# Designing a minibinder against a chemotaxis methylesterase

The target was the chemotaxis response regulator protein-glutamate methylesterase from Flavobacterium.

Target sequence: MSVYSVVLVDDEMINIEILKKIISTHCSKLEIVGFAKTLETAFSEIVAKKPDIVFMDITMREKQIFEVLDQFETIDFQIIFATAYPGYFFKASAYNPADFVVKPFSEIAVKDAVKKAIKRIKKIRKSKEE

Starting binder: SRRTLALMKAAMKGGAEAIEAMSEDELRSILKANYEGGLDEDLKQYSQAEVDRILNMIAKRAIEIKDEEADQ

In silico complex, binder last:
């Protein structure tokens, strides 16, 4: 049984704590390996930890996470966008996220998003074995 | 466009059932129109919470269709 690594990106620590609690309680296949509260630390944390899945808030202190995503030559991780603002869904969809979760977080929505991300990772790993 | 507005209004009225009947292109056209601000005036009669809930369902459905096609 594989364990999938996760980085949490949100500028509010309360949201990180809520996700951490939901994930630790309901998503036993995930290991939280880091978190980031700024765009700069988001980039460096993802590069350092090479996670399988990243939960990303879209807007952080009037800036958009897209600035960070555009710095990667390839995005080798699954993205779950977690936001209060669906107005960005069109632009966010260009980054091929596994799911969107609207704040405030529900346990069901987070669990379902995690299942979708894991399903994609399994398919990608299986196609590379063939 | 008037077609995209009609699709969004159908989604507001019919919810998940209406959204499941739409193509990926139709769903993405709604998201694009909303991002560009083209729906704001015509959706004033709906609360922002209602609009946001429907947009979330639309975005999730578009991902779902794309994933199903990749499985084939």
């Amino acid at each position: 049984m594989s364990v999938y690594s996760v980085v949490l990106v949100d500028d509010e620590m309360i949201n990180i704590e809520i996700l951490k609690k939901i994930i630790s309680t309901h998503c036993s296949k995930l290991e939280i390996v880091g978190f980031a509260k700024t765009l700069e630390t988001a980039f460096s944390e993802i590069v350092a930890k090479k996670p399988d899945i990243v939960f990303m808030d879209i807007t952080m202190r009037e800036k958009q996470i897209f600035e960070v995503l555009d710095q990667f030559e390839t995005i080798d991780f699954q993205i779950i966008f977690a936001t209060a603002y669906p107005g960005y869904f069109f632009k966010a969809s260009a980054y091929n996220p596994a799911d969107f979760v609207v704040k405030p977080f529900s346990e069901i929505a987070v669990k379902d998003a995690v299942k979708k991300a894991i399903k994609r990772i399994k398919k990608i790993r299986k196609s590379k074995e063939e | 466009s008037r077609r995209t507005l009609a699709l969004m209004k159908a989604a507001m009225k019919g919810g998940a059932e209406a959204i499941e009947a739409m193509s990926e292109d139709e769903l993405r056209s709604i998201l694009k129109a909303n991002y560009e601000g083209g729906l704001d005036e015509d959706l004033k009669q709906y609360s922002q919470a209602e609009v946001d809930r429907i947009l979330n369902m639309i975005a999730k459905r578009a991902i779902e269709i794309k994933d199903e096609e990749a499985d084939q």

All structures and outcomes here are a model's predictions, plausible but never checked by experiment.

## Helices 3 and 5 against the target's aromatic residues

The L31M+A59G+I63Y design was set against the reference (the best binder so far, initially the starting one), and its predicted binding was far inferior. The binder's Leu31 had rested on target Phe90, Ala59 on target Phe89 and Phe100, and Ile63 along target Pro97 to Phe100. The new design could not be placed reliably. Tyrosine may have been too bulky at position 63, but its effect was not isolated.

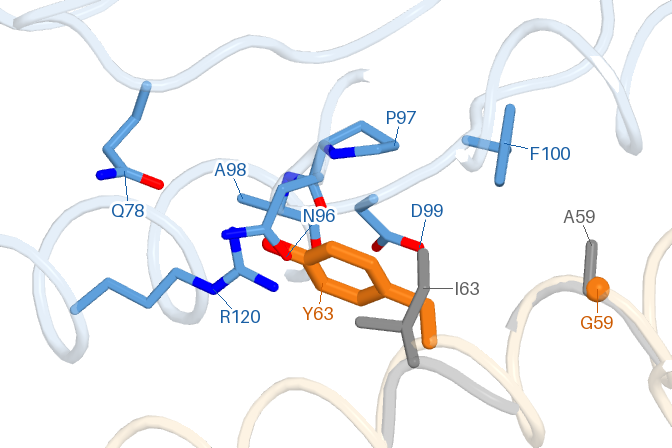
I63Y and A59G laid onto the earlier pose near target Pro97 to Phe100, with old side chains gray, new ones orange and target residues blue. Only one of the repeated predictions is pictured each time, with dashes for its possible hydrogen bonds; the text goes by what most predictions agree on, which may be fewer bonds.

L31Y+A59F rendered the binder much less potent in predicted binding. Its Tyr31 and Phe59 kept their predecessors' partners, and both reached target Ser93. However, binder Arg28 lost its hydrogen bond to that serine, Leu55 left target Pro86, and Ile63 left target Pro97. The larger rings may have propped the surfaces apart.

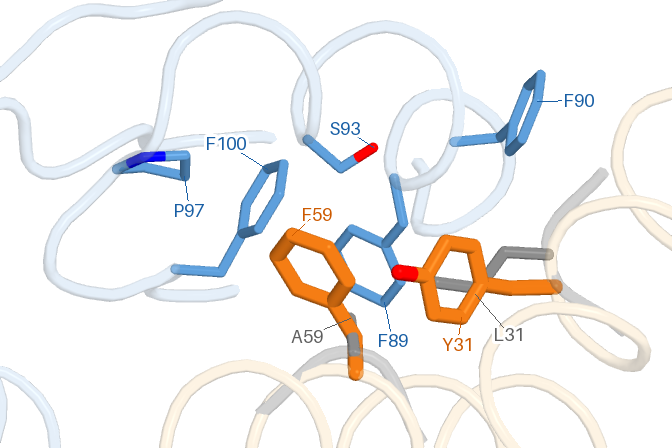
A59F and L31Y beside target Phe89, Phe90, Ser93 and Phe100.

Following K32R+K66G+D67K, the modelled complex was far less stable, with no dependable binding arrangement. Binder Lys32 had lain against target Phe90, Lys66 had grazed target Asn96, and Asp67 had formed a salt bridge with target Arg120. Reversing that charge could have caused repulsion, and glycine could have loosened helix 5.

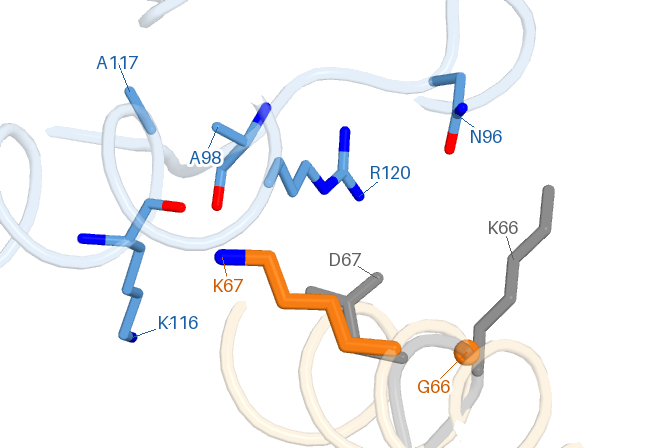
D67K and K66G laid onto the earlier pose near target Asn96, Lys116 and Arg120.

L55Q+N56F+A59K was flagged by the prediction as much looser than the reference. Binder Leu55 had covered target Pro86, while Asn56 and Ala59 had shared the target patch of Phe89, Phe100 and Val102. No trustworthy new contacts emerged. A long, charged lysine in alanine's place against aromatic rings was one plausible cause.

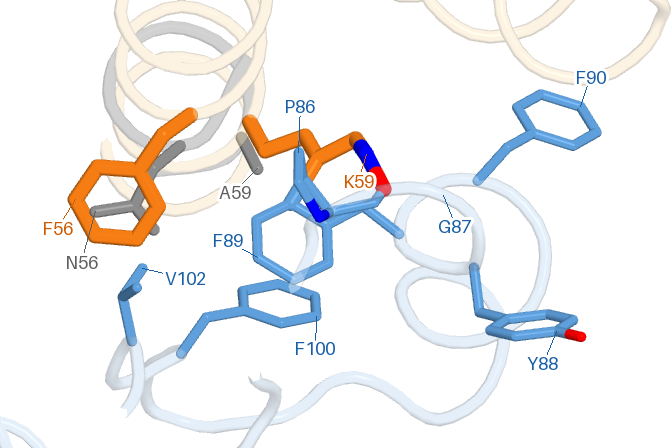
A59K and N56F near target Phe89, Phe100 and Val102.

Compared with the reference, L31M+D52V+K66Q showed far inferior computed binding. Binder Met31 added target Phe89 to its Phe90 contact, Val52 added target Val102 to Pro86, and Gln66 turned a faint touch on target Asn96 into a hydrogen bond. These apparent gains did not explain the result.

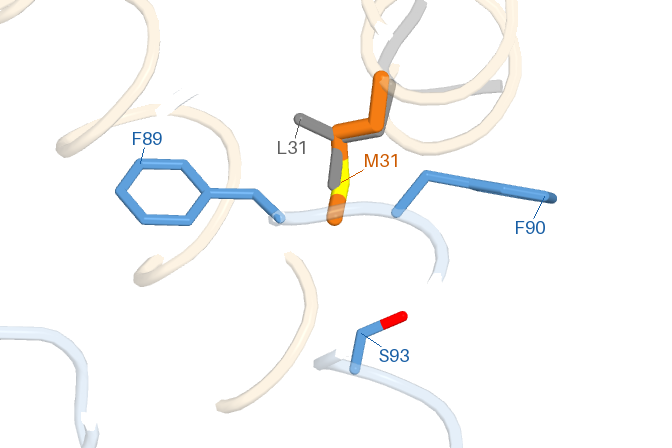
L31M beside target Phe89, Phe90 and Ser93.

R28L+A59G made the binder more potent in predicted binding, and this design became the reference. Binder Leu28 gave up arginine's hydrogen bond to target Ser93, only brushing that residue and Phe90. Gly59 made less contact than alanine with target Phe89 and Phe100, but binder Leu31 now reached Phe89. Removing a methyl group may have let the neighbors settle around that ring. Neither replacement could be credited alone, and A59G had already appeared in a losing combination.

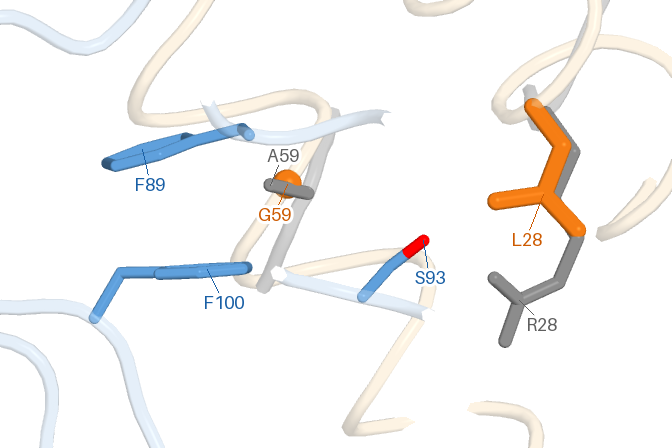
A59G and R28L with target Phe89, Ser93 and Phe100.

## The target's stretch from Pro86 to Lys91

After K32F+L55A, the complex was predicted to be much less stable, and its geometry was uncertain. Binder Lys32 had leaned on target Phe90, and Leu55 on target Pro86. Alanine was probably too short to cover the proline, while a rigid ring may have been a poor substitute for lysine's flexible chain.

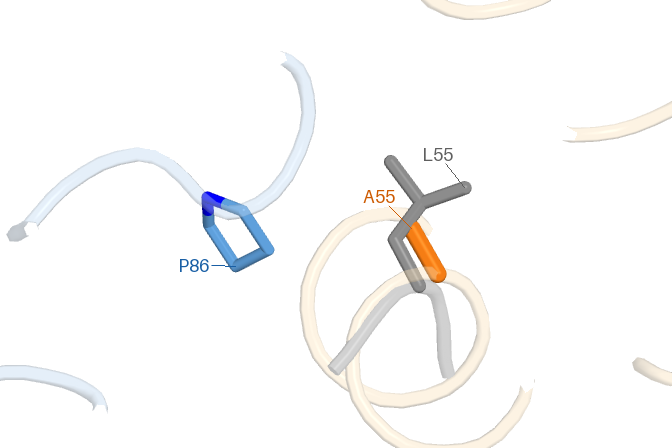
L55A next to target Pro86.

Y35R+A70G was flagged as likely to bind far more loosely, and the model found no convincing placement. Binder Tyr35 had nestled against target Tyr88, Phe90 and Lys91, and Ala70 had made a backbone hydrogen bond to target Lys123. Arginine removed an aromatic surface and may have put positive charge near Lys91, while glycine may have frayed the helix end.

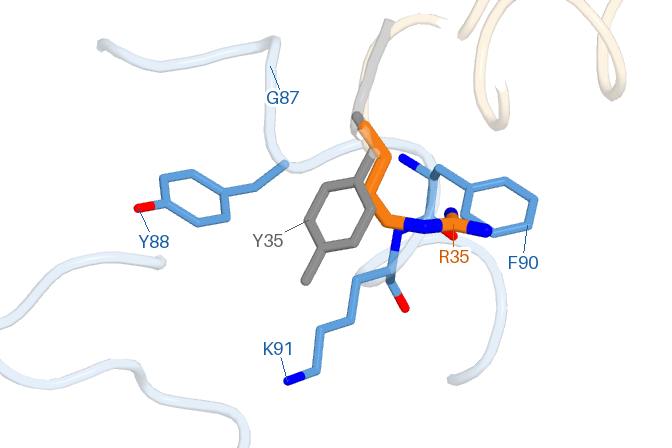
Y35R laid onto the earlier pose near target Tyr88, Phe90 and Lys91.

Set against the reference, L31Q+Y35D had inferior predicted binding. Binder Gln31 stayed on target Phe89 and Phe90. Asp35 still touched target Tyr88 and Phe90 and hydrogen-bonded to the backbone from Tyr88 to Lys91. Elsewhere in the binder, Leu28 settled on target Phe90 and Asn34 bonded to the backbone of target Pro86, but Asn56 lost Phe89. The new hydrogen bonds perhaps failed to repay the cost of stripping water from polar groups.

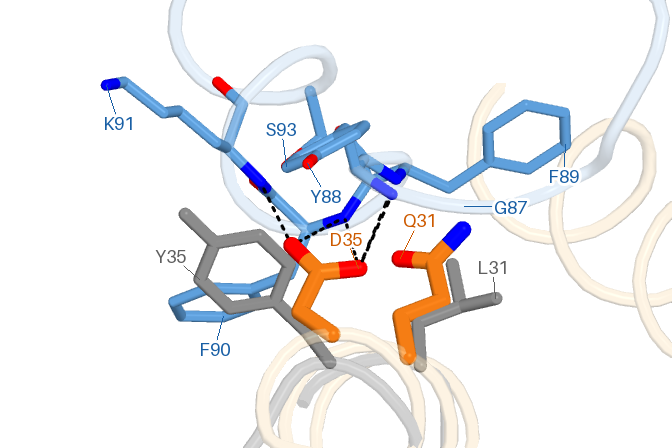
Y35D and L31Q against target Tyr88, Phe89, Phe90 and Lys91.

D52E+L55F+E64D left the binder far less potent at binding, according to the model. Binder Glu52 and Phe55 both kept target Pro86, Phe55 added target Phe89, and Asp64 formed a salt bridge with target Lys116, which glutamate had hardly reached. Nothing in these contacts accounted for the drop.

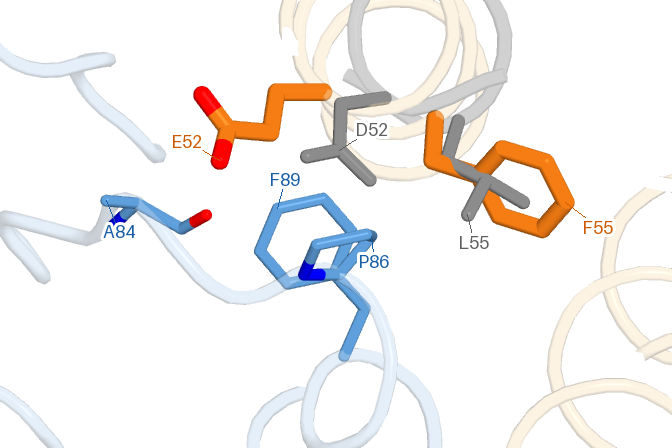
D52E and L55F near target Ala84, Pro86 and Phe89.

Following L55H alone, the computed complex was less stable. Where binder Leu55 had sat firmly on target Pro86, histidine only skimmed Pro86 and Phe89. This suggested that the proline's nonpolar ring was better matched by an aliphatic side chain than by a flat, polar one.

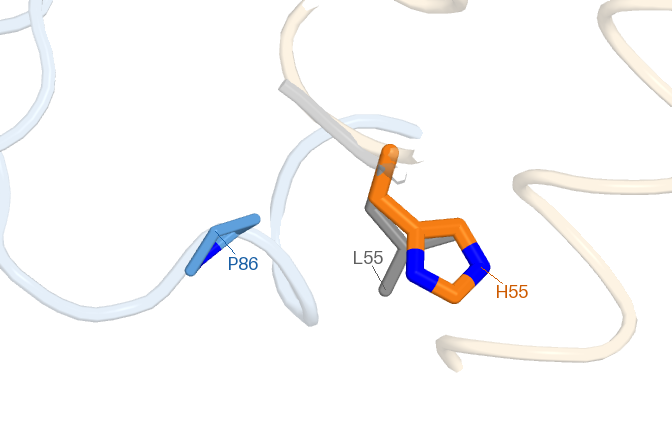
L55H beside target Pro86.

## The target's strand and the binder's outer surface

N56L was flagged by the prediction as tighter than the reference, and was carried forward with R28L+A59G. Binder Asn56 had touched target Phe89 and Val102; leucine kept both and added Phe100. Exchanging an amide for a hydrocarbon of similar size probably suited this greasy patch, covering it without burying polar atoms.

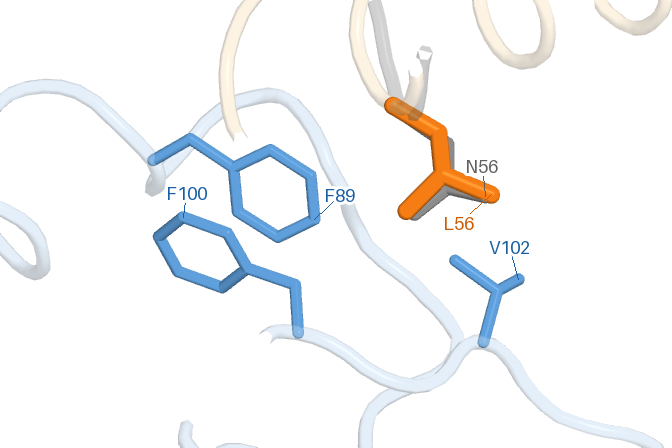
N56L with target Phe89, Phe100 and Val102.

R3K was compared with this new reference, and its predicted binding was about the same, so it was not kept. Neither arginine nor lysine at this site in binder helix 1 made lasting contact with the target.

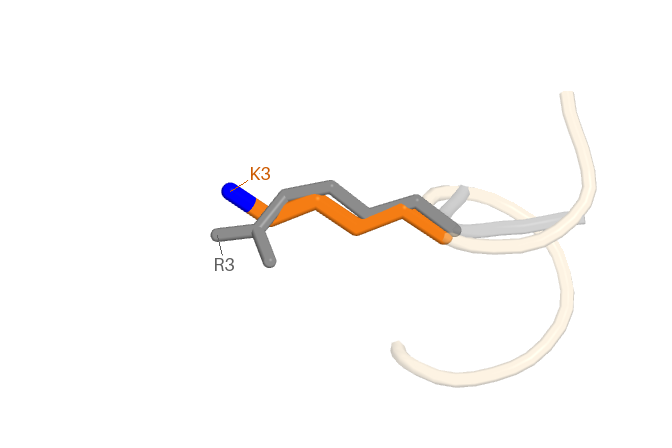
R3K, with no target residue close enough to draw.

D40S rendered the binder neither noticeably more nor less potent in the model, and was also dropped. Position 40, in binder helix 4, had no steady target partner before or after, which probably explained why losing its charge mattered little.

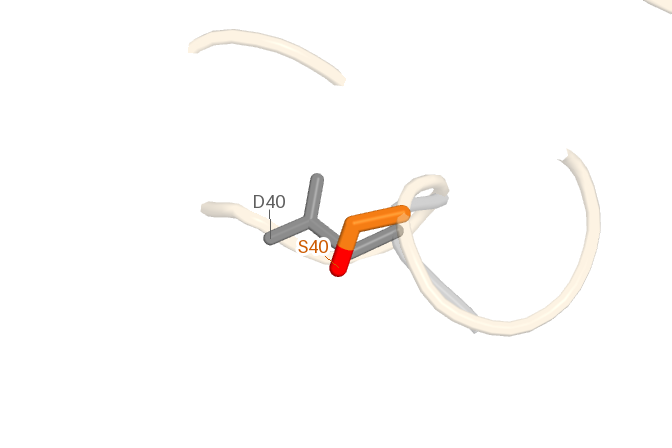
D40S, with no target residue within drawing range.

## The hydrophobic center and its polar rim

With L28F+L31P+K60N, the predicted complex was far less stable and had no well-defined arrangement. Binder Leu28 had lightly touched target Phe90 and Ser93, and Leu31 had covered target Phe89 and Phe90. Binder Lys60, though near the like charge of target Lys116, had made a salt bridge to target Asp99 and a hydrogen bond to the Phe100 backbone. Proline probably disrupted helix 3, and neutral asparagine could not preserve the salt bridge.

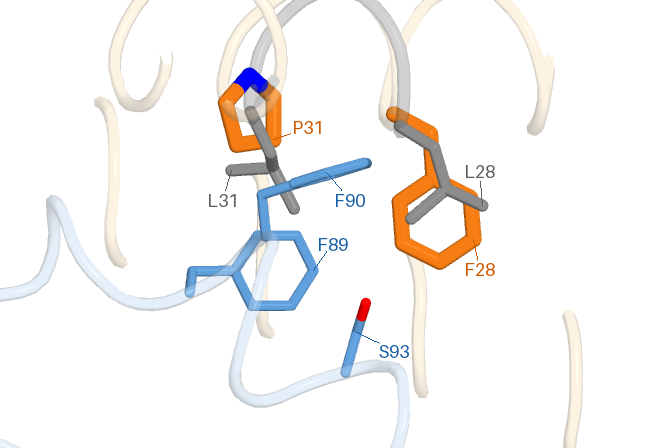
L31P and L28F near target Phe89, Phe90 and Ser93.

The model flagged L55D+L56I+D67L as much looser than the reference. Binder Asp55 put a charge against target Pro86, Ile56 traded target Phe100 for Pro86, and Leu67 touched target Arg120 without the former salt bridge. Binder Ile63 also lost target Ala98 and Asp99, and Ala70 lost its bond to target Lys123. Helix 5 seemed less well seated, though no single replacement could be blamed.

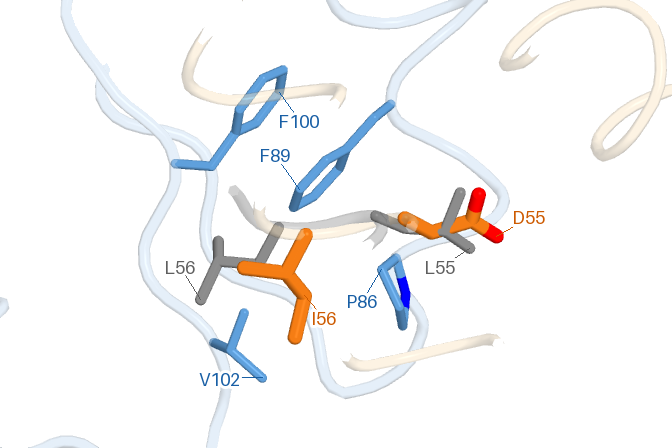
L56I and L55D with target Pro86, Phe89, Phe100 and Val102.

E24A+D42Y+A62F was set against the reference, showed superior predicted binding and took its place. Binder Phe62 reached target Ser93, where alanine had had no steady partner. Binder Leu28 closed onto target Phe90, although Ala70 lost its backbone bond to target Lys123. Binder positions 24 and 42 made no persistent target contact before or after, so the added surface of Phe62 was the most direct explanation, but it was never tested alone.

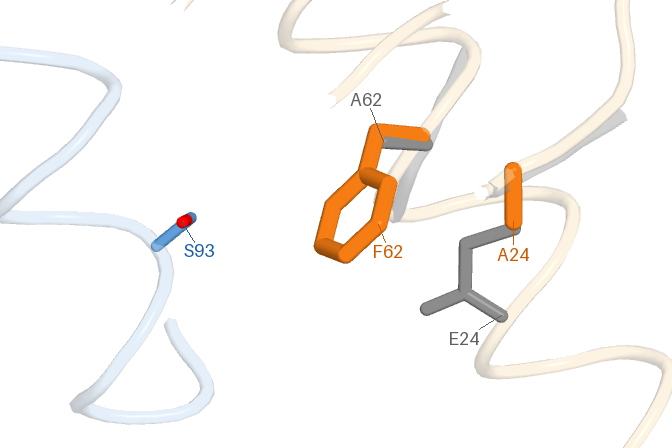
A62F and E24A, with target Ser93.

Following L56K, the modelled complex was far less stable, and the reference stood. Binder Lys56 retained target Val102 but lost Phe89 and Phe100, and binder Ile63 slipped off target Pro97. Lysine's charged tip presumably favored water over the aromatic patch that leucine had covered.

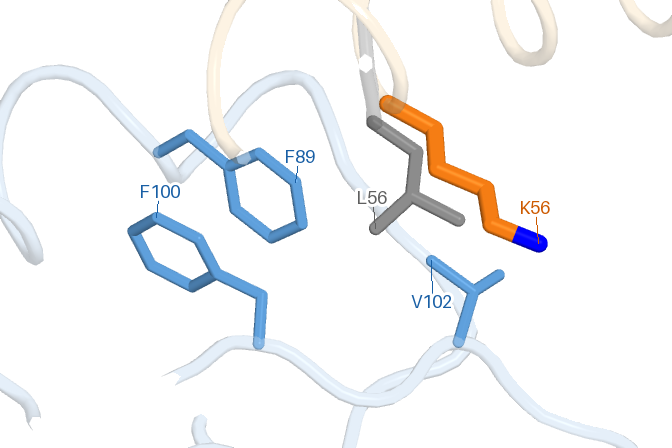
L56K beside target Phe89, Phe100 and Val102.

## The interface as a whole

The best design carried E24A+R28L+D42Y+N56L+A59G+A62F. It was predicted to bind far better than the starting binder, with a confidently modelled interface.

Final binder: SRRTLALMKAAMKGGAEAIEAMSADELLSILKANYEGGLDEYLKQYSQAEVDRILLMIGKRFIEIKDEEADQ

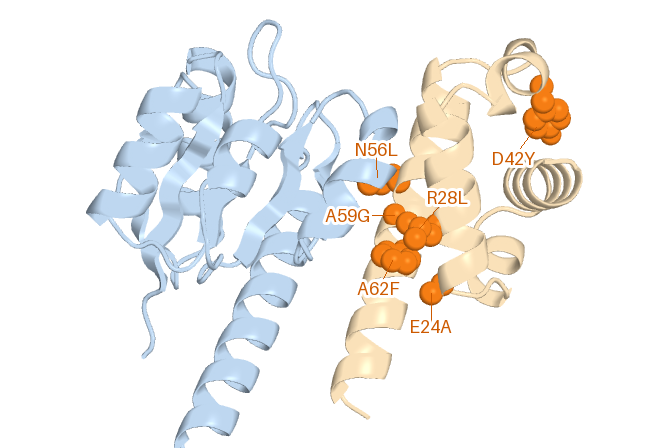
The whole final complex, with the target pale blue, the binder pale orange and side chains that differ from the start as orange spheres.

The predictions favored nonpolar cover for the target's Pro86, Phe89, Phe90, Phe100 and Val102. Single replacements gave the clearest evidence: leucine beat histidine at binder position 55, and beat both asparagine and lysine at 56. Combined replacements suggested, less firmly, keeping the binder's aliphatic Leu28, Leu31 and Ile63, its aromatic Tyr35 and Phe62, its flexible Lys32 and a very small residue at 59. At the rim, the best design retained binder Lys60, Asp67 and Asp71, paired with target Asp99, Arg120 and Lys123 respectively.

The predictions argued against polar or charged side chains at binder positions 31, 35, 55 and 56, bulk at 59, proline in helix 3 and loss of the rim's salt bridges, though most of these were tested only in combination. Extra contacts alone did not guarantee better predicted binding; matching side-chain size and polarity to the target surface appeared to matter more.